Mutating a minibinder against a Bacteroidales S24/S26 family peptidase

The target was an S24/S26 family peptidase from a Bacteroidales bacterium, possibly a single domain of the full protein. The site comprised its N-terminal segment, the helix that follows and a neighbouring strand. Nothing was tested at the bench: all structures and effects on binding are computed predictions.

Target sequence: MKTGRIVLPNAVMLGQVSEFLREGHSVVIMTKGQSMSPFIRGERDSVELVRQQQVEVGDIVLAQLTPGHYVLHRVNAISGDSLRLKGDGNLDGTELCSIQDVCGTAIAIIRPGDKRIDCLAPRWKRRFRRWTAAPRIVRRIFLGFYRRLKFL

Starting binder, 93 residues: LSEAVKELFKRLRLALDELAKEEGVDRKDVRLLIIIWEDEDGDDPYIFSVKAKAKKGNPEFQKKLPEAFQKILEEFYKKHPKLVKKAKKKKKK

Backbone model:
Amino acid sequence: MKTGRIVLPNAVMLGQVSEFLREGHSVVIMTKGQSMSPFIRGERDSVELVRQQQVEVGDIVLAQLTPGHYVLHRVNAISGDSLRLKGDGNLDGTELCSIQDVCGTAIAIIRPGDKRIDCLAPRWKRRFRRWTAAPRIVRRIFLGFYRRLKFL
Amino acid sequence: LSEAVKELFKRLRLALDELAKEEGVDRKDVRLLIIIWEDEDGDDPYIFSVKAKAKKGNPEFQKKLPEAFQKILEEFYKKHPKLVKKAKKKKKK
Repeated sequence: MKTGRIVLPNAVMLGQVSEFLREGHSVVIMTKGQSMSPFIRGERDSVELVRQQQVEVGDIVLAQLTPGHYVLHRVNAISGDSLRLKGDGNLDGTELCSIQDVCGTAIAIIRPGDKRIDCLAPRWKRRFRRWTAAPRIVRRIFLGFYRRLKFL
Repeated sequence: LSEAVKELFKRLRLALDELAKEEGVDRKDVRLLIIIWEDEDGDDPYIFSVKAKAKKGNPEFQKKLPEAFQKILEEFYKKHPKLVKKAKKKKKK
């Protein structure tokens, strides 16, 4: 019997994910959309999250921006307790929140097959920092190229 | 709807805790897989699947837990039939 699927509000599900993270579990989720391209392909890649006490520039975080509104985006800048988040696939858009709004931090990106990207490995941390610092034009060119490879 | 989902996850937590205790699995060694995706035909629903497996080898726990979760999910589906849609794999066009 396969299955049906349950139609639920996103806020309720991610609230449950946040509760499991708070309880000390790691949680793997698959999200929709392309806001974290090129590093996360929505509906295909999964992200393993944990609750960590420290957040650094370049980390991928699940954060609740307003009640019921969650994003999975990269920390673009930190100023005191304030975070600026930006989706990897966004040229201009950012979001503001506090460190207290962070539900969890990504430790791995899991792609189909046996591919696991260790977000904590120094190689990947350097790549994340380089992407975070990339000028808008570099992002635009690379994301356009990435879209062409997706069709191949 | 919110209350029904909270009750579902409460039942899933209870089953997880009971089986982990029974099989000697530490809670922090349990990885939860919660798959959320959008049906291409739906307006904005999130479709989810919940699975758990131990990070360390524990074949009995890894066999029993999906069965317990499936039972709980099937009971939830019966109580909330309007929340259930066909899998999008059956859509070809």

The first mutant was L32I, in the binder's first strand, where Leu32 rested against target Phe20 and His25 and made backbone hydrogen bonds to Ser26 and Val28. Predicted binding improved, and this became the current lead. Ile32 kept those contacts and added target Val27, probably because its branched side chain suits a strand and fills this hydrophobic patch better.

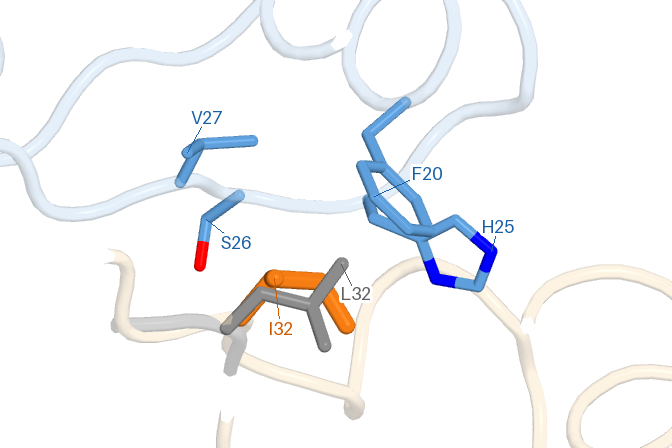
L32I, with the old side chain in gray, the new one in orange, and target Phe20, His25, Ser26 and Val27 in blue. The close-ups each come from a single predicted structure, whose polar contacts are dashed; the discussion ignores those that don't recur across predictions.

Q70D changed a residue in the binder's second helix that only grazed target Met1. Predicted binding was about the same, and the lead stayed. Asp70 found no steady partner, but there had been little to lose.

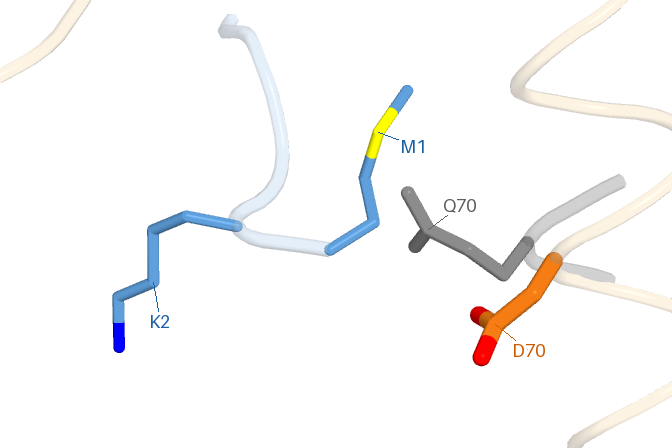
Q70D near target Met1 and Lys2.

In the binder's first helix, R13K replaced an arginine that hydrogen-bonded to target Gln16, lay against Glu19 and Phe20, and formed a salt bridge with Glu23. No real change was predicted, so Arg13 remained. Lysine lost the Gln16 bond but paired with both glutamates, apparently an even trade.

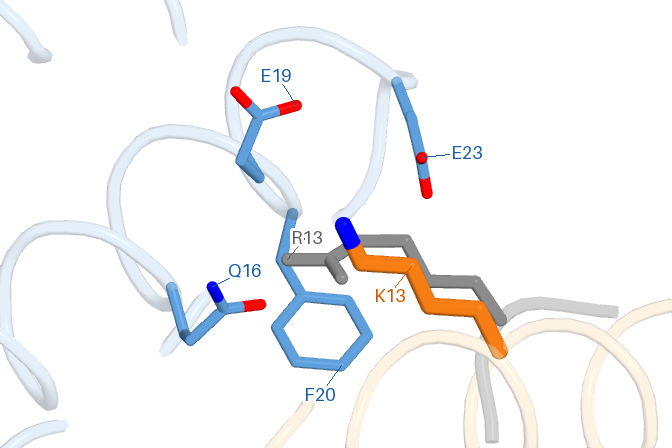
R13K with target Gln16, Glu19, Phe20 and Glu23.

I36R put a charge into the binder's first strand, where Ile36 had packed against target Met13. The mutant was predicted to bind better and took over as lead. The pose shifted, bringing binder Trp37 onto Met13 and moving Val34's predecessor, Ile34, off it. Arg36 itself only brushed target Met30, so its own contacts do not explain the gain.

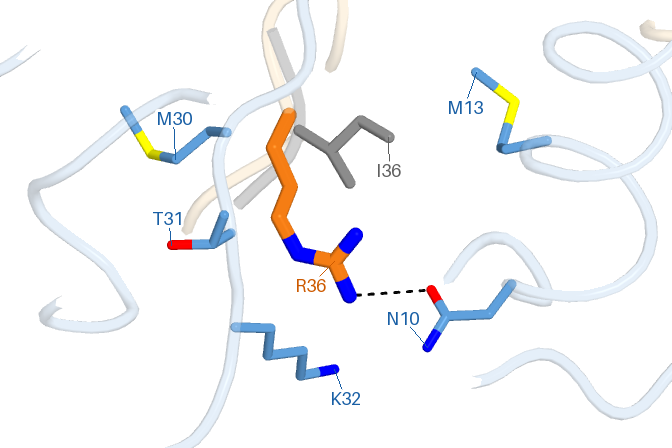
I36R among target Asn10, Met13, Met30, Thr31 and Lys32.

Next came K91L, at a lysine in the binder's third helix with no steady target contact. This gave a large predicted gain and was carried forward. Leu91 met target Val7 and the pose shifted again: binder Phe9 reached Leu8, while Ile34 traded Val27 for Met13 and Ile29, and Trp37 left Met13. A nonpolar side chain may have helped seat the helix against the target's N-terminal segment.

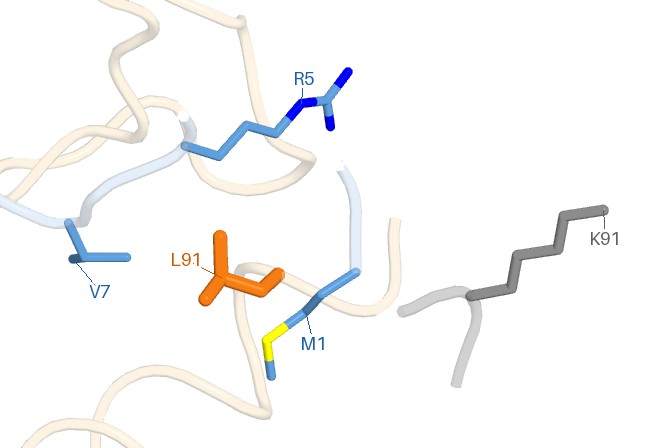
K91L with target Met1, Arg5 and Val7, the old binder laid onto the new pose.

One mutant combined L1S, I34V and V84L. Binder Leu1 had grazed target Pro9, and Val84 in the third helix had grazed Met1; Ile34 packed against Met13, Val17 and Ile29 and bonded to the Val28 backbone. Together the mutations were expected to help, and all entered the lead. Ser1 had no steady contact, Val34 gave up Val17, and Leu84 settled onto Met1. Binder Val50 also gained target Met13 and Phe20, and Leu73 gained Ile6. Better hydrophobic packing is a plausible cause, though no single mutation can be credited.

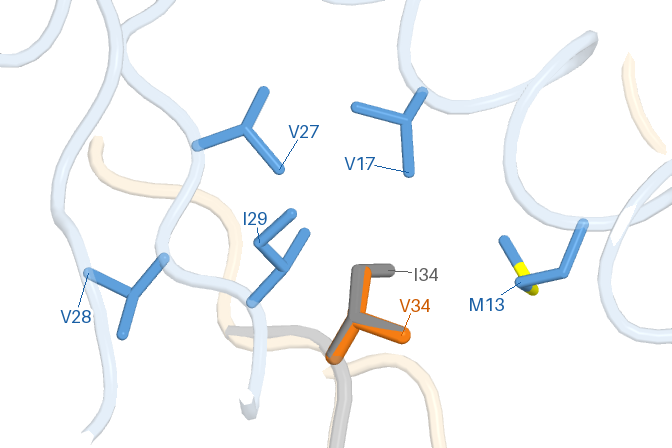
I34V with target Met13, Val17, Val27, Val28 and Ile29.

W37E altered a binder loop residue that now lay against target Arg5. Predicted binding was essentially unchanged, and the mutation was left out. Glu37 formed a salt bridge with Arg5, which seems to have been worth about as much as the tryptophan's packing.

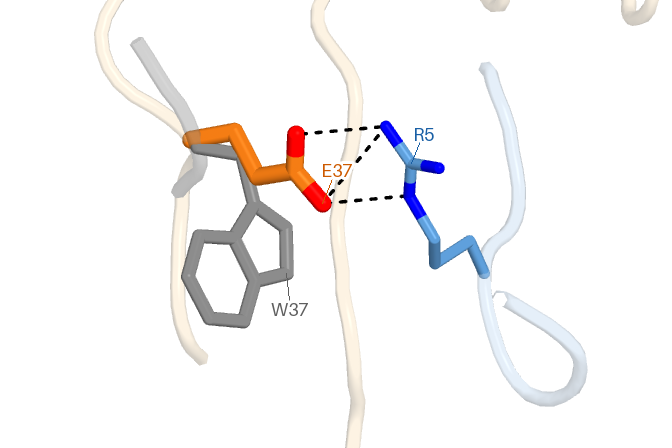
W37E beside target Arg5.

D17N removed a negative charge in the binder's first helix, close to the like charge of target Glu23. The prediction hardly moved, and the lead kept Asp17. Asn17 hydrogen-bonded to target Glu23 and His25, but binder Val5 lost Val12. Perhaps the changes cancelled, or the repulsion had been weak.

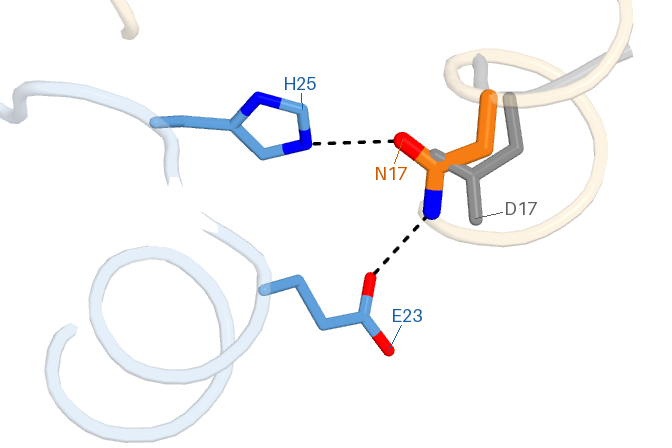
D17N with target Glu23 and His25.

F9Y, P45Q and A87G were made together. Phe9, in the binder's first helix, contacted target Leu8, Met13, Gln16 and Phe20; loop residue Pro45 covered Val7, Leu8 and Pro9; and Ala87, in the third helix, touched Val7. The result was a large predicted loss, and the set was dropped. Tyr9 retained only Gln16, Gln45 only Val7, and Gly87 no steady partner. Binder Arg36 and Asp44 also lost hydrogen bonds to the target backbone. Reduced nonpolar packing probably mattered, but the contributions could not be separated.

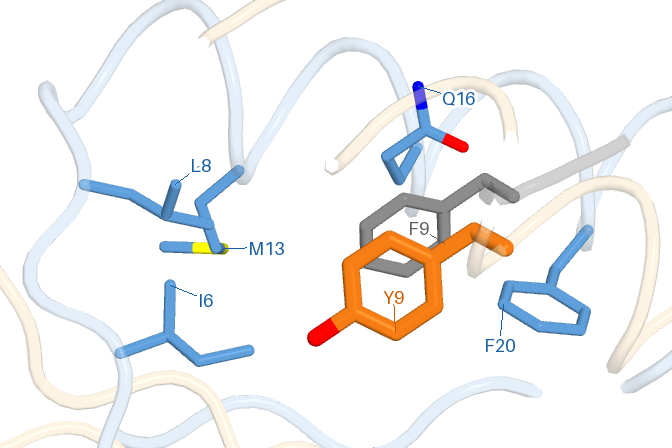
F9Y with target Ile6, Leu8, Met13, Gln16 and Phe20.

Y77M replaced an aromatic residue in the binder's second helix that leaned on target Met1. Predicted binding fell sharply, so Tyr77 stayed. Met77 made no steady contact, and hydrogen bonds from binder Arg36 to the target's Met30 and Thr31 backbone, and from Asp44 to Asn10, disappeared. These wider losses suggest that the tyrosine helped hold the binder in position.

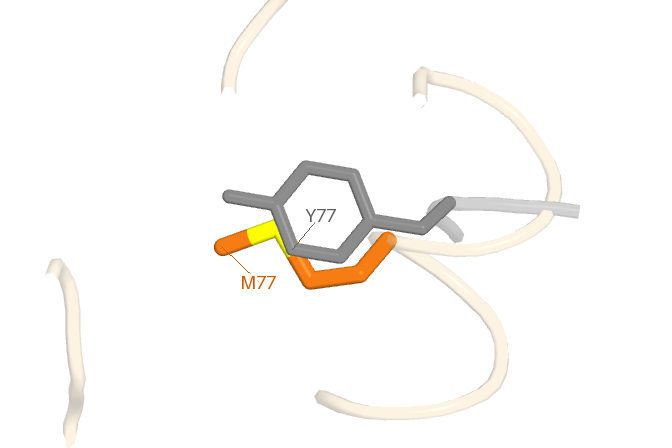
Y77M, with the old binder laid onto the new pose and no target residue close enough to draw.

In the binder's second strand, Y46E changed a residue that paired with the target's Leu8 backbone, packed against Asn10 and hydrogen-bonded to Lys32. Neither gain nor loss was predicted, and the lead stood. Glu46 preserved the backbone pairing and made a salt bridge to Lys32, likely offsetting the lost packing.

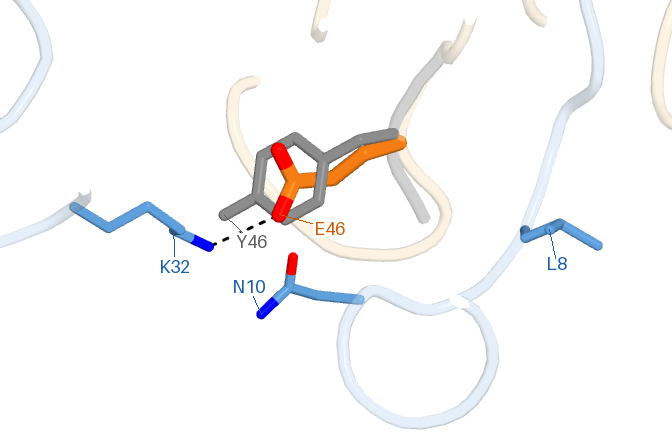
Y46E with target Leu8, Asn10 and Lys32.

A87M enlarged the binder's third-helix alanine beside target Val7. The mutant was predicted to bind about as well as the lead and was not adopted. Met87 still touched Val7, and contacts elsewhere were both gained and lost. The extra bulk apparently fitted without adding much.

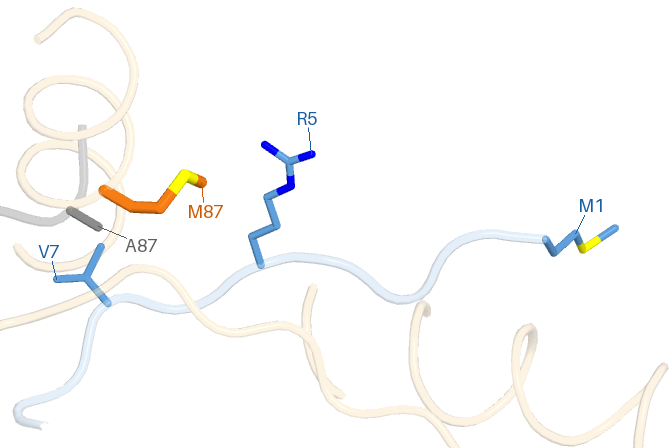
A87M near target Met1, Arg5 and Val7.

R31Y fell in the binder's first strand, where Arg31 lay across target Val28 and formed a salt bridge with Glu48, though close to the positive Arg116. This was expected to hurt and was set aside. Tyr31 touched only target Ser26, while binder Val30 and Lys55 lost their hydrogen bonds to that serine. Losing the salt bridge and the Val28 packing probably outweighed any relief from repulsion.

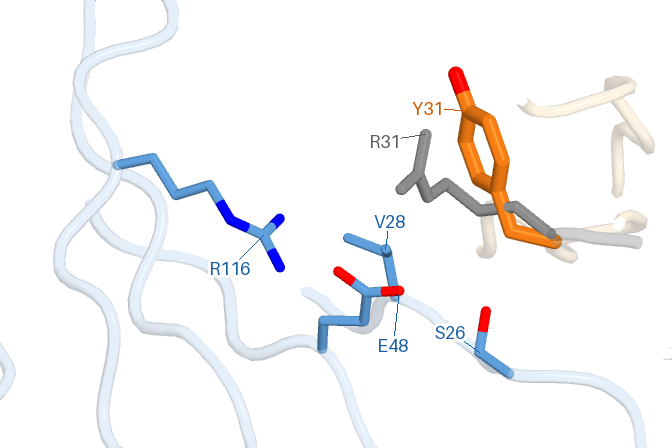
R31Y with target Ser26, Val28, Glu48 and Arg116.

Q70S returned to binder Gln70, which in the current lead rested on target Thr3 and hydrogen-bonded to the Gly4 backbone. Predicted binding held steady, and the glutamine was retained. Ser70 merely skimmed target Lys2, suggesting that those peripheral contacts contributed little.

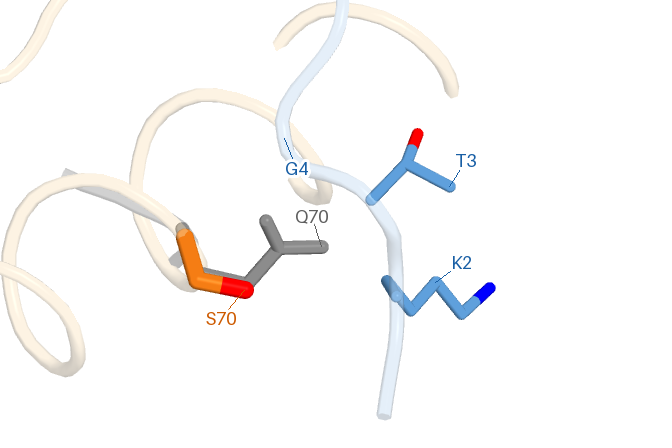
Q70S near target Lys2, Thr3 and Gly4.

Y77I put a branched side chain in place of binder Tyr77, still against target Met1. The mutant was predicted to bind far worse and was discarded. Ile77 reached target Ile6, but the pose shifted, separating binder Phe9 from Leu8, Val34 from Ile29, and Arg36 from the Met30 backbone. As with methionine, hydrophobicity alone seemed unable to replace the tyrosine.

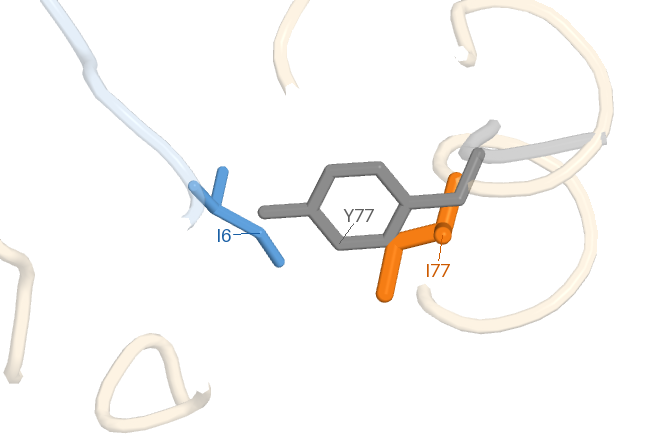
Y77I beside target Ile6, the old binder laid onto the new pose.

D44E lengthened a binder loop residue that touched target Pro9 and hydrogen-bonded to the Asn10 backbone. Predicted binding was much the same, leaving the lead as it was. Glu44 kept Pro9 without the hydrogen bond, which therefore looked dispensable on its own.

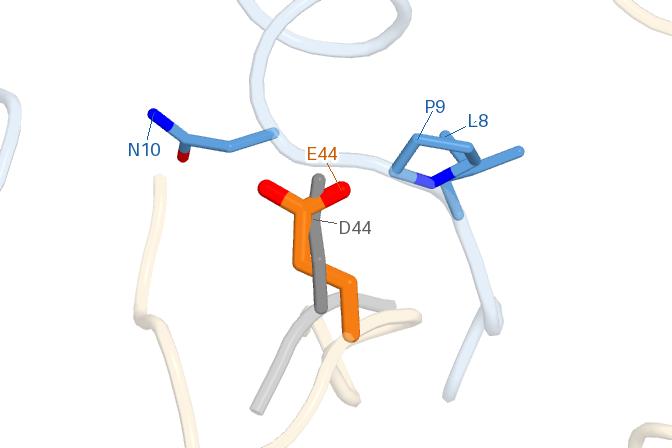
D44E with target Leu8, Pro9 and Asn10.

The best design carried L1S, L32I, I34V, I36R, V84L and K91L. It was predicted to bind far better than the start, with a confidently modelled interface.

Final binder: SSEAVKELFKRLRLALDELAKEEGVDRKDVRILVIRWEDEDGDDPYIFSVKAKAKKGNPEFQKKLPEAFQKILEEFYKKHPKLLKKAKKKLKK

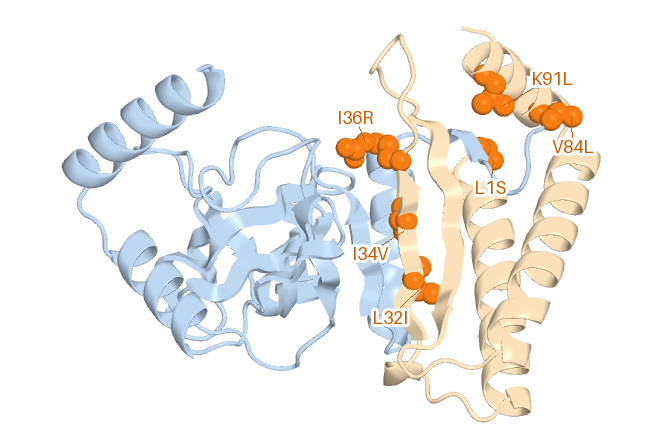
The final complex, with the target pale blue, the binder pale orange, and side chains that differ from the start as orange spheres.

The predictions favor a binder that pairs its strands with the target backbone at Ser26 and Val28 and at Ile6 and Leu8, and covers the hydrophobic surface around Leu8, Met13 and Phe20. Here that meant branched nonpolar residues at binder positions 32 and 34, supported by Phe9, Phe48 and Val50. The target's N-terminal segment appears to want nonpolar cover too, from Pro45 and Leu91, the latter ending up on target Met1 alongside Tyr77 and Leu84. Arginine was favored over isoleucine at binder position 36, where it eventually bonded to the target's Met30 and Thr31 backbone, and over tyrosine at 31, opposite target Glu48.

Binder positions 13, 17, 37, 44, 46 and 70 tolerated the substitutions tried, as did 87 with methionine, and new salt bridges brought no clear predicted gain. The predictions argue against exchanging Tyr77 for an aliphatic side chain, giving up Arg31's pairing with target Glu48, or stripping nonpolar contact from binder positions 9, 45 and 87 together.